# Mutating a minibinder against a Virgisporangium sulfate transporter

The target is a sulfate transporter from Virgisporangium, possibly just one domain of it.

Target sequence: MKALQSTVDGELTIVTVAAQNQRLQALLTGDAAVSVDLSGVTEVDTAGLQVLLLAVREAERVGVPLQFHSPSAPVRAVLDLTGLTDEVCSPEMSQA

Starting minibinder: GKAKELKEEIEEIIEEYEDELELEEVEILALDFDPDRYFVSAYGKNKDGNLVFRASNFFIGNGIVEADYESDEDGEEILEEIVEAMEEFANQ

Predicted structure:
């Protein structure tokens, strides 16, 4: 299965969330699986994490396979604190 | 769910300040992940594009696990009301 490759770079925070959400949601309007690299995220807050989870929910709704991978240190920190690592970066979703 | 209920409370708070702060870009993001884990985030920018306030919270059980709050000088009052609502809601 070919996957569309994309990245999130820079800030993933409440001040960037509208633009970042639009970009992620646009990836889900096609028919290809989507793979998103998070290694370039330099700063994240809980609004940024919401955007990642909203993308996961939308991908499930429309039937587009979506994988976030390679979380940067800031992303790993917030995922660890919230207990949402498996929900965002689940290996089982990538194999479904 | 809980996030939707808190979003409605925050919407009422923002409505009280919209004209005074000239808020033009407002977003409230609410996500109910499960009964114990939910998110509520809000921000407002004025007509000049300046960030007046932001509040981003993740809730687990009766607590807030991760919180980011910021305002300019004009947004200190609305932020205080939003934070108070979020904290009271977390204790329900």
């Amino acid at each position: 299965m070919k996957a569309l490759q994309s990245t999130v770079d820079g800030e993933l925070t409440i001040v960037t969330v509208a633009a970042q959400n639009q970009r992620l949601q646009a990836l889900l309007t096609g028919d290809a699986a989507v793979s998103v690299d998070l290694s370039g995220v330099t700063e994240v807050d809980t609004a940024g994490l919401q955007v990642l989870l909203l993308a996961v929910r939308e991908a499930e709704r429309v039937g587009v396979p979506l994988q976030f991978h390679s979380p940067s240190a800031p992303v790993r920190a917030v995922l660890d604190l919230t207990g949402l690592t498996d929900e965002v970066c689940s290996p089982e979703m990538s194999q479904a | 769910g809980k996030a939707k209920e808190l979003k409605e409370e925050i919407e009422e708070i923002i409505e009280e300040y919209e004209d005074e702060l000239e808020l033009e870009e407002v977003e409230i993001l609410a996500l109910d992940f499960d009964p114990d884990r939910y998110f509520v985030s809000a921000y407002g920018k004025n007509k000049d594009g300046n960030l007046v306030f932001r509040a981003s919270n993740f809730f687990i059980g009766n607590g807030i696990v991760e919180a980011d709050y910021e305002s300019d000088e004009d947004g200190e009052e609305i932020l205080e009301e939003i934070v108070e609502a979020m904290e009271e809601f977390a204790n329900q």

All structures and binding effects described here are model predictions, and experiments might show something different.

## Binder strands 1, 3 and 4

Round 1 tries E66I on the binder's fourth strand. The starting design cannot be placed reliably on the target, so Glu66 has no contacts to describe. Predicted affinity is essentially unchanged, and the start remains the current lead. The placement is still uncertain, so this hydrophobic residue alone seems insufficient to anchor the binder.

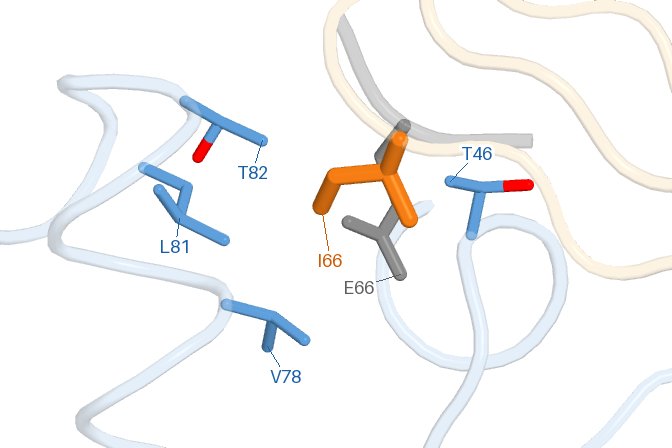
E66I near target Thr46, Val78, Leu81 and Thr82, with the old side chain in gray, the new one in orange and target residues in blue. Dashes in these pictures mark polar contacts in a single prediction; the text follows the consensus of the predictions, so the two can differ.

Round 2 makes L31S+R54W+S56Q on strands 1 and 3, again at residues with no known partners. The set is predicted to be harmful and is dropped. There is still no dependable complex, so contacts cannot explain the decline.

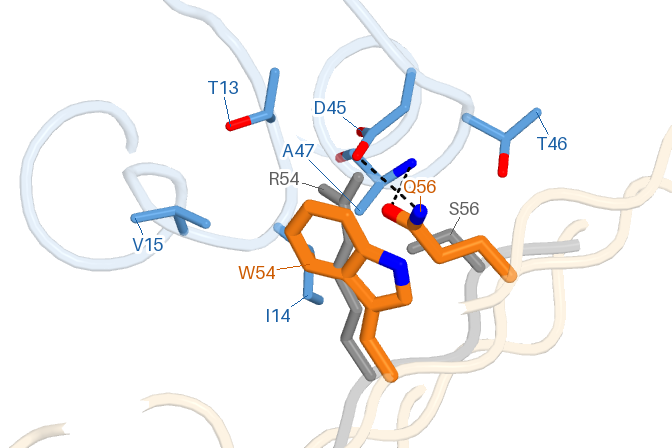
S56Q and R54W near target Ile14, Asp45, Thr46 and Ala47.

Round 3 combines L31F+I60R+E66I, changing three more residues whose contacts in the starting design are undefined. Predicted affinity increases greatly, and this becomes the current lead. A defined interface now appears. Binder Phe31 lies against target Leu53, Leu54 and Arg57, while binder Ile66 meets target Thr46 and Val78. Binder Arg60 rests on target Thr82 and hydrogen bonds to the backbone of Leu81.

An aromatic ring suits that leucine-rich helical surface, and arginine is a good donor to exposed carbonyls near the end of a helix. Since E66I did little alone, one or both of the other mutations are probably needed, but their shares are unknown.

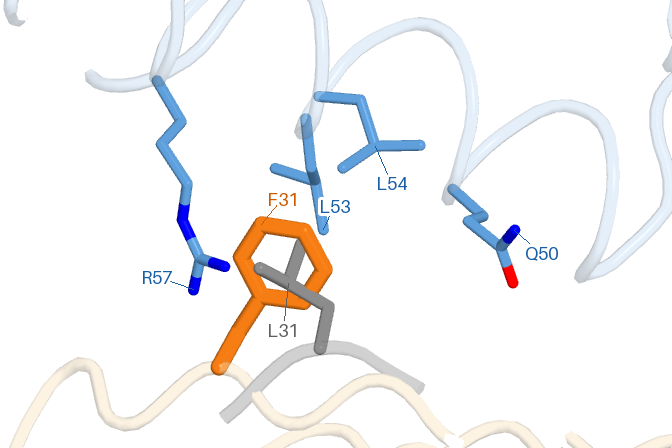
L31F beside target Gln50, Leu53, Leu54 and Arg57.

## Binder strand 2 and Arg54

Round 4 tests R37W+F39Y+R54K. Binder Arg37 hydrogen bonds to the target's Gly83 backbone and forms a salt bridge with Glu87. Binder Phe39 covers target Thr46, Leu49 and Gln50, and binder Arg54 touches target Ile14, pairs with Asp45 and hydrogen bonds to Thr46. The combination is predicted to be severely damaging and is discarded. The binder no longer settles in a reliable position. Lost arginine interactions or a hydroxyl forced into a snug site could each be responsible.

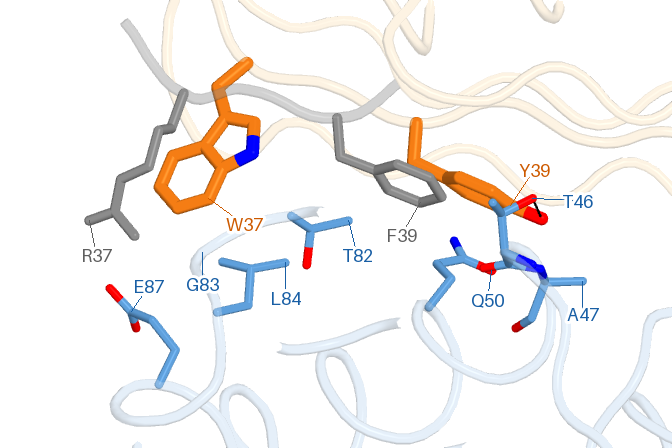
F39Y and R37W with target Thr46, Gln50, Gly83, Leu84 and Glu87.

Round 5 replaces the same two charge-paired arginines and the central phenylalanine with R37I+F39L+R54L. This is expected to reduce affinity, so the current lead stays. Binder Ile37 only grazes target Leu84, and binder Leu54 keeps just the contact with target Ile14. Binder Leu39 sits against target Thr46, Gln50 and Leu53. Some hydrophobic packing survives, but it apparently cannot make up for the missing salt bridges and hydrogen bonds.

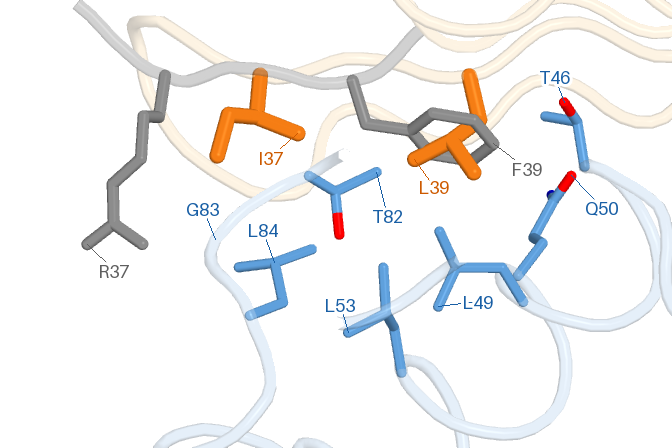
F39L and R37I with target Thr46, Gln50, Leu53 and Leu84.

Round 6 revisits those three sites with R37A+F39L+R54H. Predicted affinity decreases sharply, and the variant is set aside. Binder Ala37 makes no lasting contact, Leu39 reaches only target Thr46 and Gln50, and His54 touches only target Ile14. Binder Arg60 also lets go of target Leu81 and Thr82. F39L is shared with round 5, so the steeper drop presumably comes from the choices at binder positions 37 and 54.

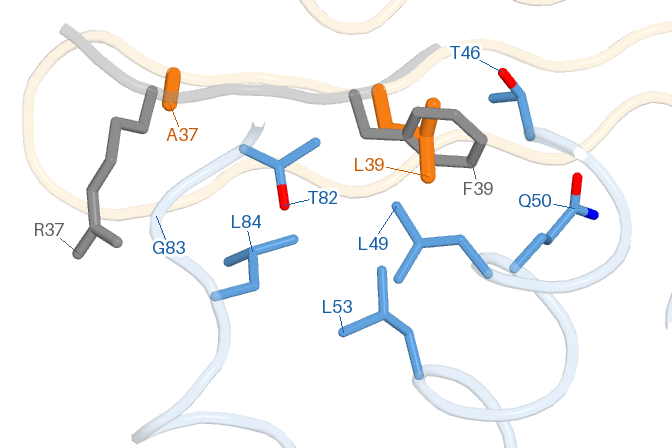
F39L and R37A with target Thr46, Gln50, Leu53 and Gly83.

## The binder's helix and the edges of the interface

Round 7 makes K4E in the binder's first helix, where Lys4 has no persistent target contact. The charge reversal is predicted to be harmless but brings no gain, and it is not kept. Glu4 is likewise out of contact, which fits the neutral result.

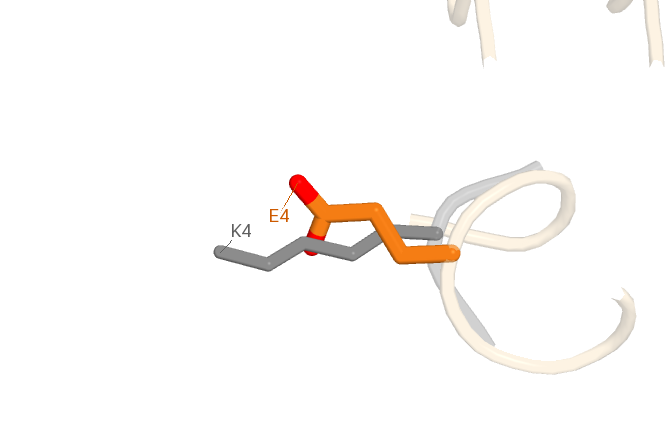
K4E, with no target residue close enough to show.

Round 8 tries L29Q on strand 1, where binder Leu29 leans on target Gln50 and Leu54. The mutation is predicted to boost binding and joins the current lead. Gln29 keeps both contacts and adds a hydrogen bond to target Arg57. Elsewhere, binder Tyr43 reaches target Ile14, while binder Arg54 loses its hydrogen bond to target Thr46. A side chain that packs along its length and ends in a polar group may suit this mixed surface better than leucine does.

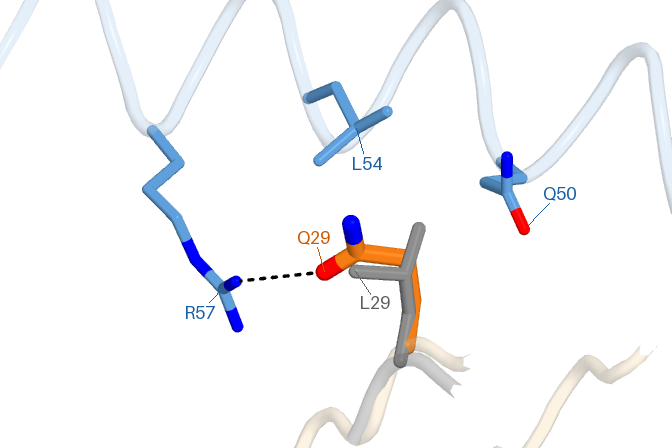
L29Q beside target Gln50, Leu54 and Arg57.

Round 9 introduces F39L+R60K+D68R. Binder Phe39 now spans target Thr46, Leu49, Gln50 and Leu53, and binder Arg60 touches target Thr82 and bonds to the backbones of Asp80 and Leu81. Binder Asp68 hydrogen bonds to both the side chain and backbone of target Thr46, despite lying near the like-charged Asp45. The set is predicted to diminish binding greatly and is not adopted. No trustworthy placement remains. Arginine at binder position 68 might seem a natural partner for target Asp45, but it cannot accept hydrogen bonds as aspartate does. The other two mutations could equally be at fault.

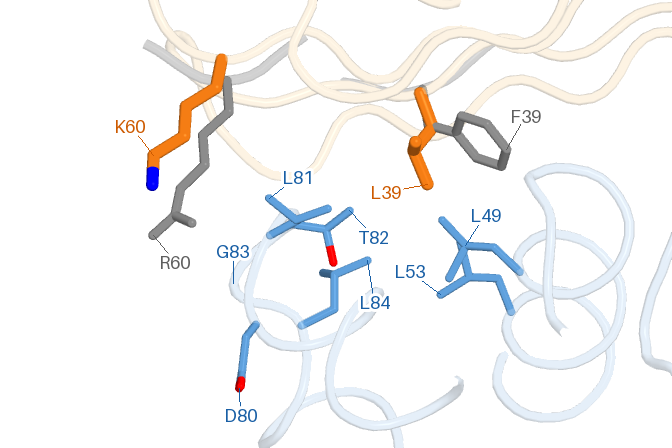
F39L and R60K, laid onto the earlier design's pose, near target Leu49, Leu53, Asp80, Leu81 and Thr82.

Round 10 combines K4E+N46D+N57S, at binder residues that make no sustained contact with the target. Together they are predicted to be advantageous, and all three enter the current lead. The new side chains do not engage the target either. Binder Arg54 regains its hydrogen bond to target Thr46, while binder Ser56 trades a hydrogen bond to that threonine for packing and Phe39 leaves target Leu49. These small shifts do not clearly explain the gain. K4E was neutral earlier, so an indirect effect of one or both asparagine replacements is plausible.

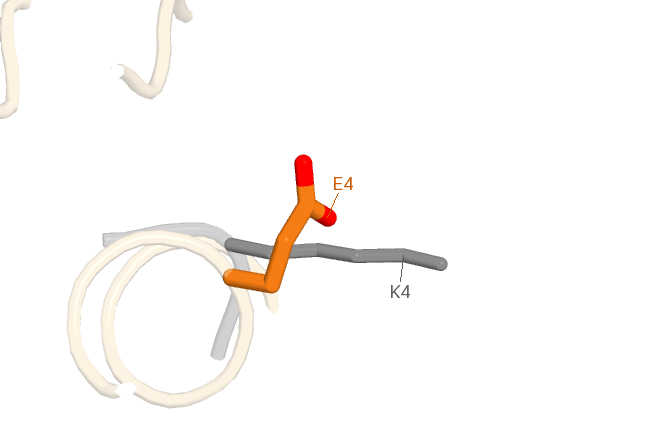
K4E, shown without target residues because none lies nearby.

## The binder's phenylalanines

Round 11 makes F39I alone, replacing the binder ring that contacts target Thr46, Gln50 and Leu53. Predicted affinity decreases steeply, and Phe39 stays. Ile39 reaches only target Gln50, and binder Gln29 loses its hold on target Gln50 and Arg57. A short, branched side chain probably cannot cover this stretch of helix, so hydrophobicity alone seems not to be enough.

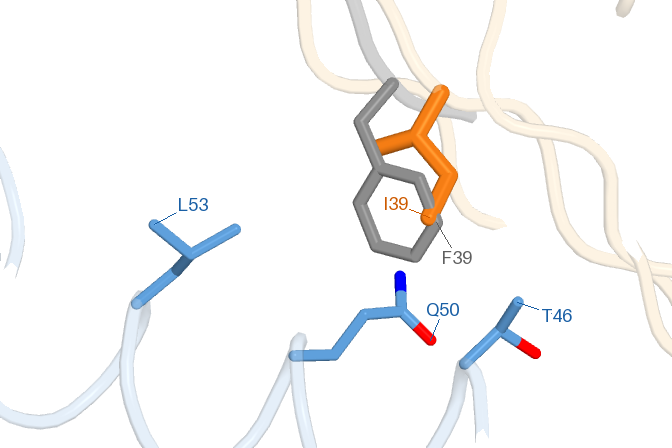
F39I facing target Thr46, Gln50 and Leu53.

Round 12 tests F33L+R60A+V65A. Binder Phe33 bridges target Leu53 and Leu84, Arg60 bonds to the target backbone at Asp80 and Leu81, and Val65 brushes target Leu81 and Thr82. The trio is predicted to be very harmful and goes no further. Binder Leu33 only skims the two leucines and Ala60 loses contact, although Ala65 does sit against target Thr82. The hydrogen bonds from binder Gln29 and the Ala30 backbone to target Arg57 also disappear. Shrinking several side chains at once likely loosens the whole interface.

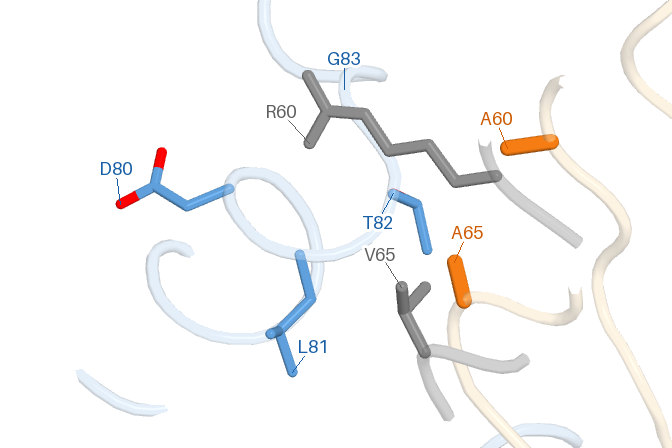
R60A and V65A near target Asp80, Leu81, Thr82 and Gly83.

Round 13 tries F33Q+F58Y+D68E. Binder Phe33 lies on target Leu53 and Leu84, Phe58 on target Thr82 and Leu84, and Asp68 bonds to target Thr46. This is expected to reduce affinity substantially, leaving the current lead in place. The binder shifts on the target. Its Gln33 hydrogen bonds to target Glu87, Tyr58 additionally touches target Thr46, and Glu68 contacts only target Asp45. The new interactions seem a poor exchange for the lost leucine packing and the bonds to target Thr46 and Arg57.

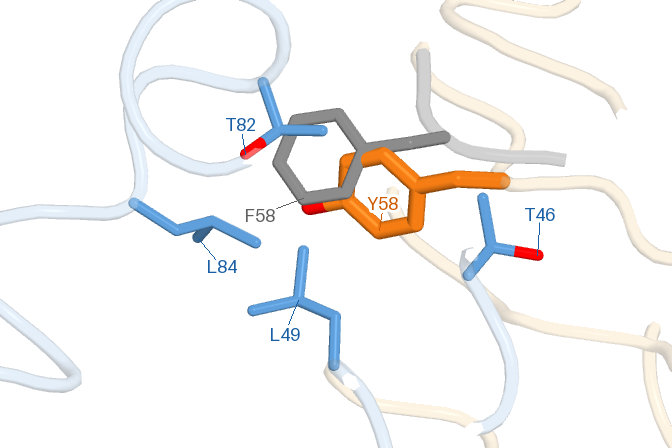
F58Y among target Thr46, Leu49, Thr82 and Leu84.

Round 14 makes only F58L, at the binder ring resting on target Thr82 and Leu84. It is predicted to diminish binding and is not retained. Leu58 keeps both partners, but binder Arg54 and Arg60 lose their hydrogen bonds to target Thr46 and Asp80, respectively. The larger ring may fill the site better and help hold its neighbours in position.

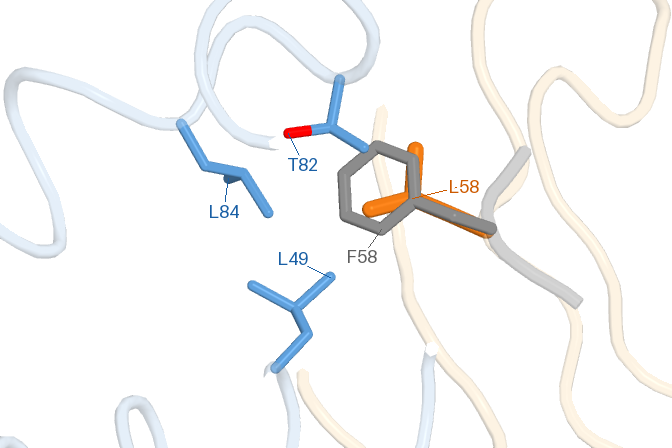
F58L near target Leu49, Thr82 and Leu84.

## Around target Arg57 and Asp45

Round 15 tests Q29Y, where binder Gln29 touches target Gln50 and Leu54 and hydrogen bonds to Arg57. The mutation is predicted to be tolerated, with no real change, so the current lead keeps glutamine. Tyr29 preserves the packing without the hydrogen bond. That bond therefore looks dispensable, perhaps because a broader side chain with its own polar tip compensates.

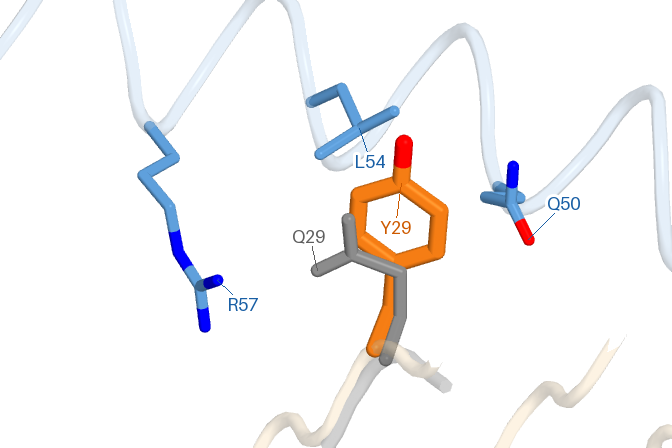
Q29Y beside target Gln50, Leu54 and Arg57.

Round 16 makes F31E+F39M+R54Y. Binder Phe31 covers target Leu53, Leu54 and Arg57, Phe39 covers target Thr46, Gln50 and Leu53, and Arg54 pairs with target Asp45. Predicted affinity decreases markedly, and none of these is carried forward. Binder Glu31 forms a salt bridge with target Arg57 but abandons the leucines, and Met39 touches target Leu49 and Gln50. Binder Tyr54 hydrogen bonds to target Thr46 and the Ala47 backbone, but no longer pairs with Asp45. The new polar contacts probably cannot repay the loss of both rings and the original salt bridge.

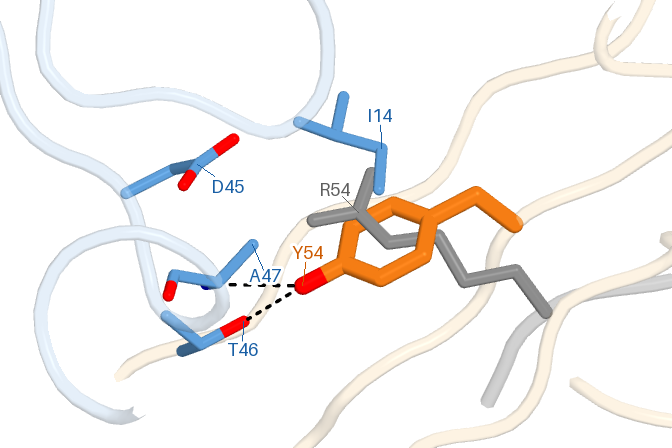
R54Y near target Ile14, Asp45, Thr46 and Ala47.

Round 17 combines F31N+R60I+D68N, changing the binder's ring on target Leu53 and Leu54, its donor to the target's Asp80 and Leu81 backbones, and its partner for target Thr46. The result is predicted to be highly damaging and is rejected. Binder Asn31 falls out of contact, and Ile60 keeps only target Thr82. Binder Asn68 preserves the bonds to target Thr46 and removes the like-charge pairing, so the other two mutations are the likelier culprits.

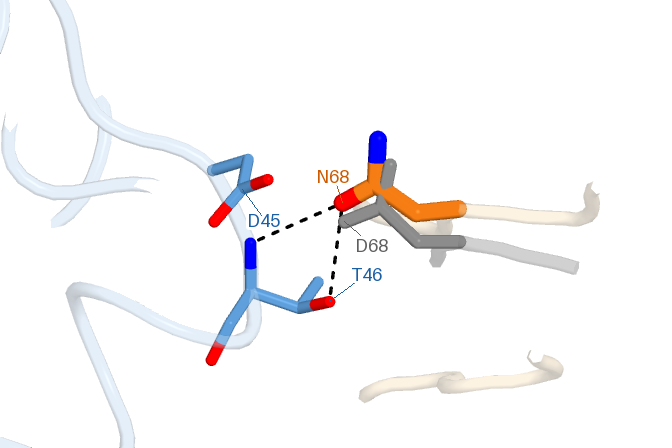
D68N beside target Asp45 and Thr46.

Round 18 tries F31L+F39Y+D68E, at the two binder rings flanking target Leu53 and the aspartate bonded to target Thr46. The set is predicted to diminish binding severely, and the current lead stands. Binder Leu31 keeps the same partners and Glu68 still bonds to target Thr46, but Tyr39 contacts only target Gln50, now with a hydrogen bond. The binder also loses its hydrogen bonds to target Arg57 and its salt bridge with Asp45. The reduced coverage at binder position 39 echoes round 11, though no single mutation can be blamed.

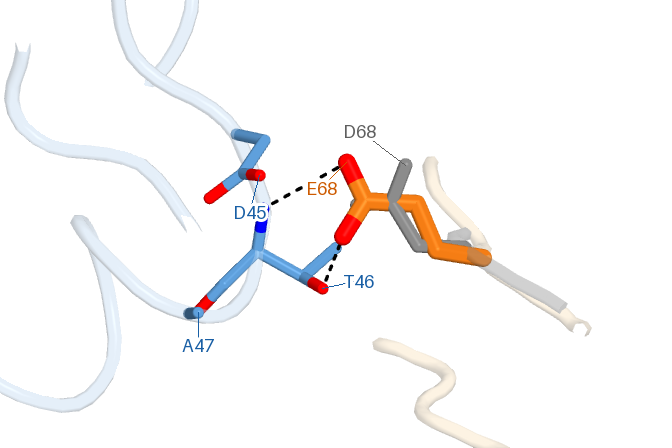
D68E near target Asp45, Thr46 and Ala47.

## What this target wants

The best design overall is the one from round 10, carrying K4E+L29Q+L31F+N46D+N57S+I60R+E66I. Its predicted affinity is far above that of the start, and its interface is modelled with confidence.

Final sequence: GKAEELKEEIEEIIEEYEDELELEEVEIQAFDFDPDRYFVSAYGKDKDGNLVFRASSFFRGNGIVIADYESDEDGEEILEEIVEAMEEFANQ

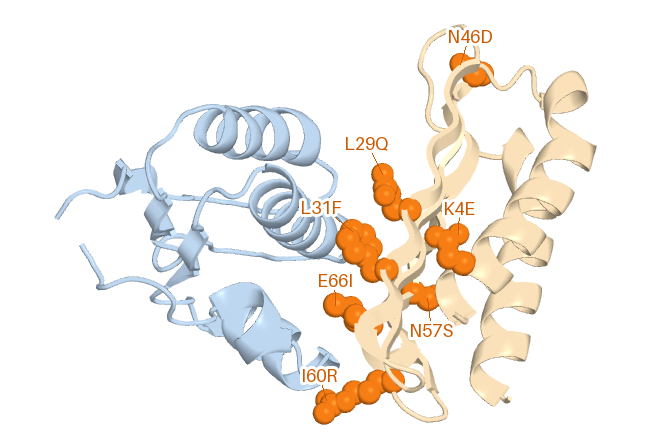
The whole final complex, with the target in pale blue, the binder in pale orange and side chains that differ from the start as orange spheres.

The predictions favor a sheet that lays phenylalanines at binder positions 31, 33, 39 and 58 over the target's hydrophobic patch around Leu53, Leu54 and Leu84. The evidence is most direct for positions 39 and 58, where single aliphatic replacements lower predicted affinity. Binder Ile66 extends the packing to target Thr46 and Val78.

Around that core, the models favor arginines at binder position 37 for target Gly83 and Glu87, at 54 for target Asp45, and at 60 for the target's Asp80 and Leu81 backbones, although these were only changed in combinations. Binder position 68 appears to want a short hydrogen-bonding partner for target Thr46. Position 29 accepts glutamine or tyrosine, next to the bond from the binder's Ala30 backbone to target Arg57.

The predictions argue against shrinking the rings, making them polar or giving up the arginines. A new hydrogen bond or salt bridge is unlikely to help if it costs the packing on the target's leucines.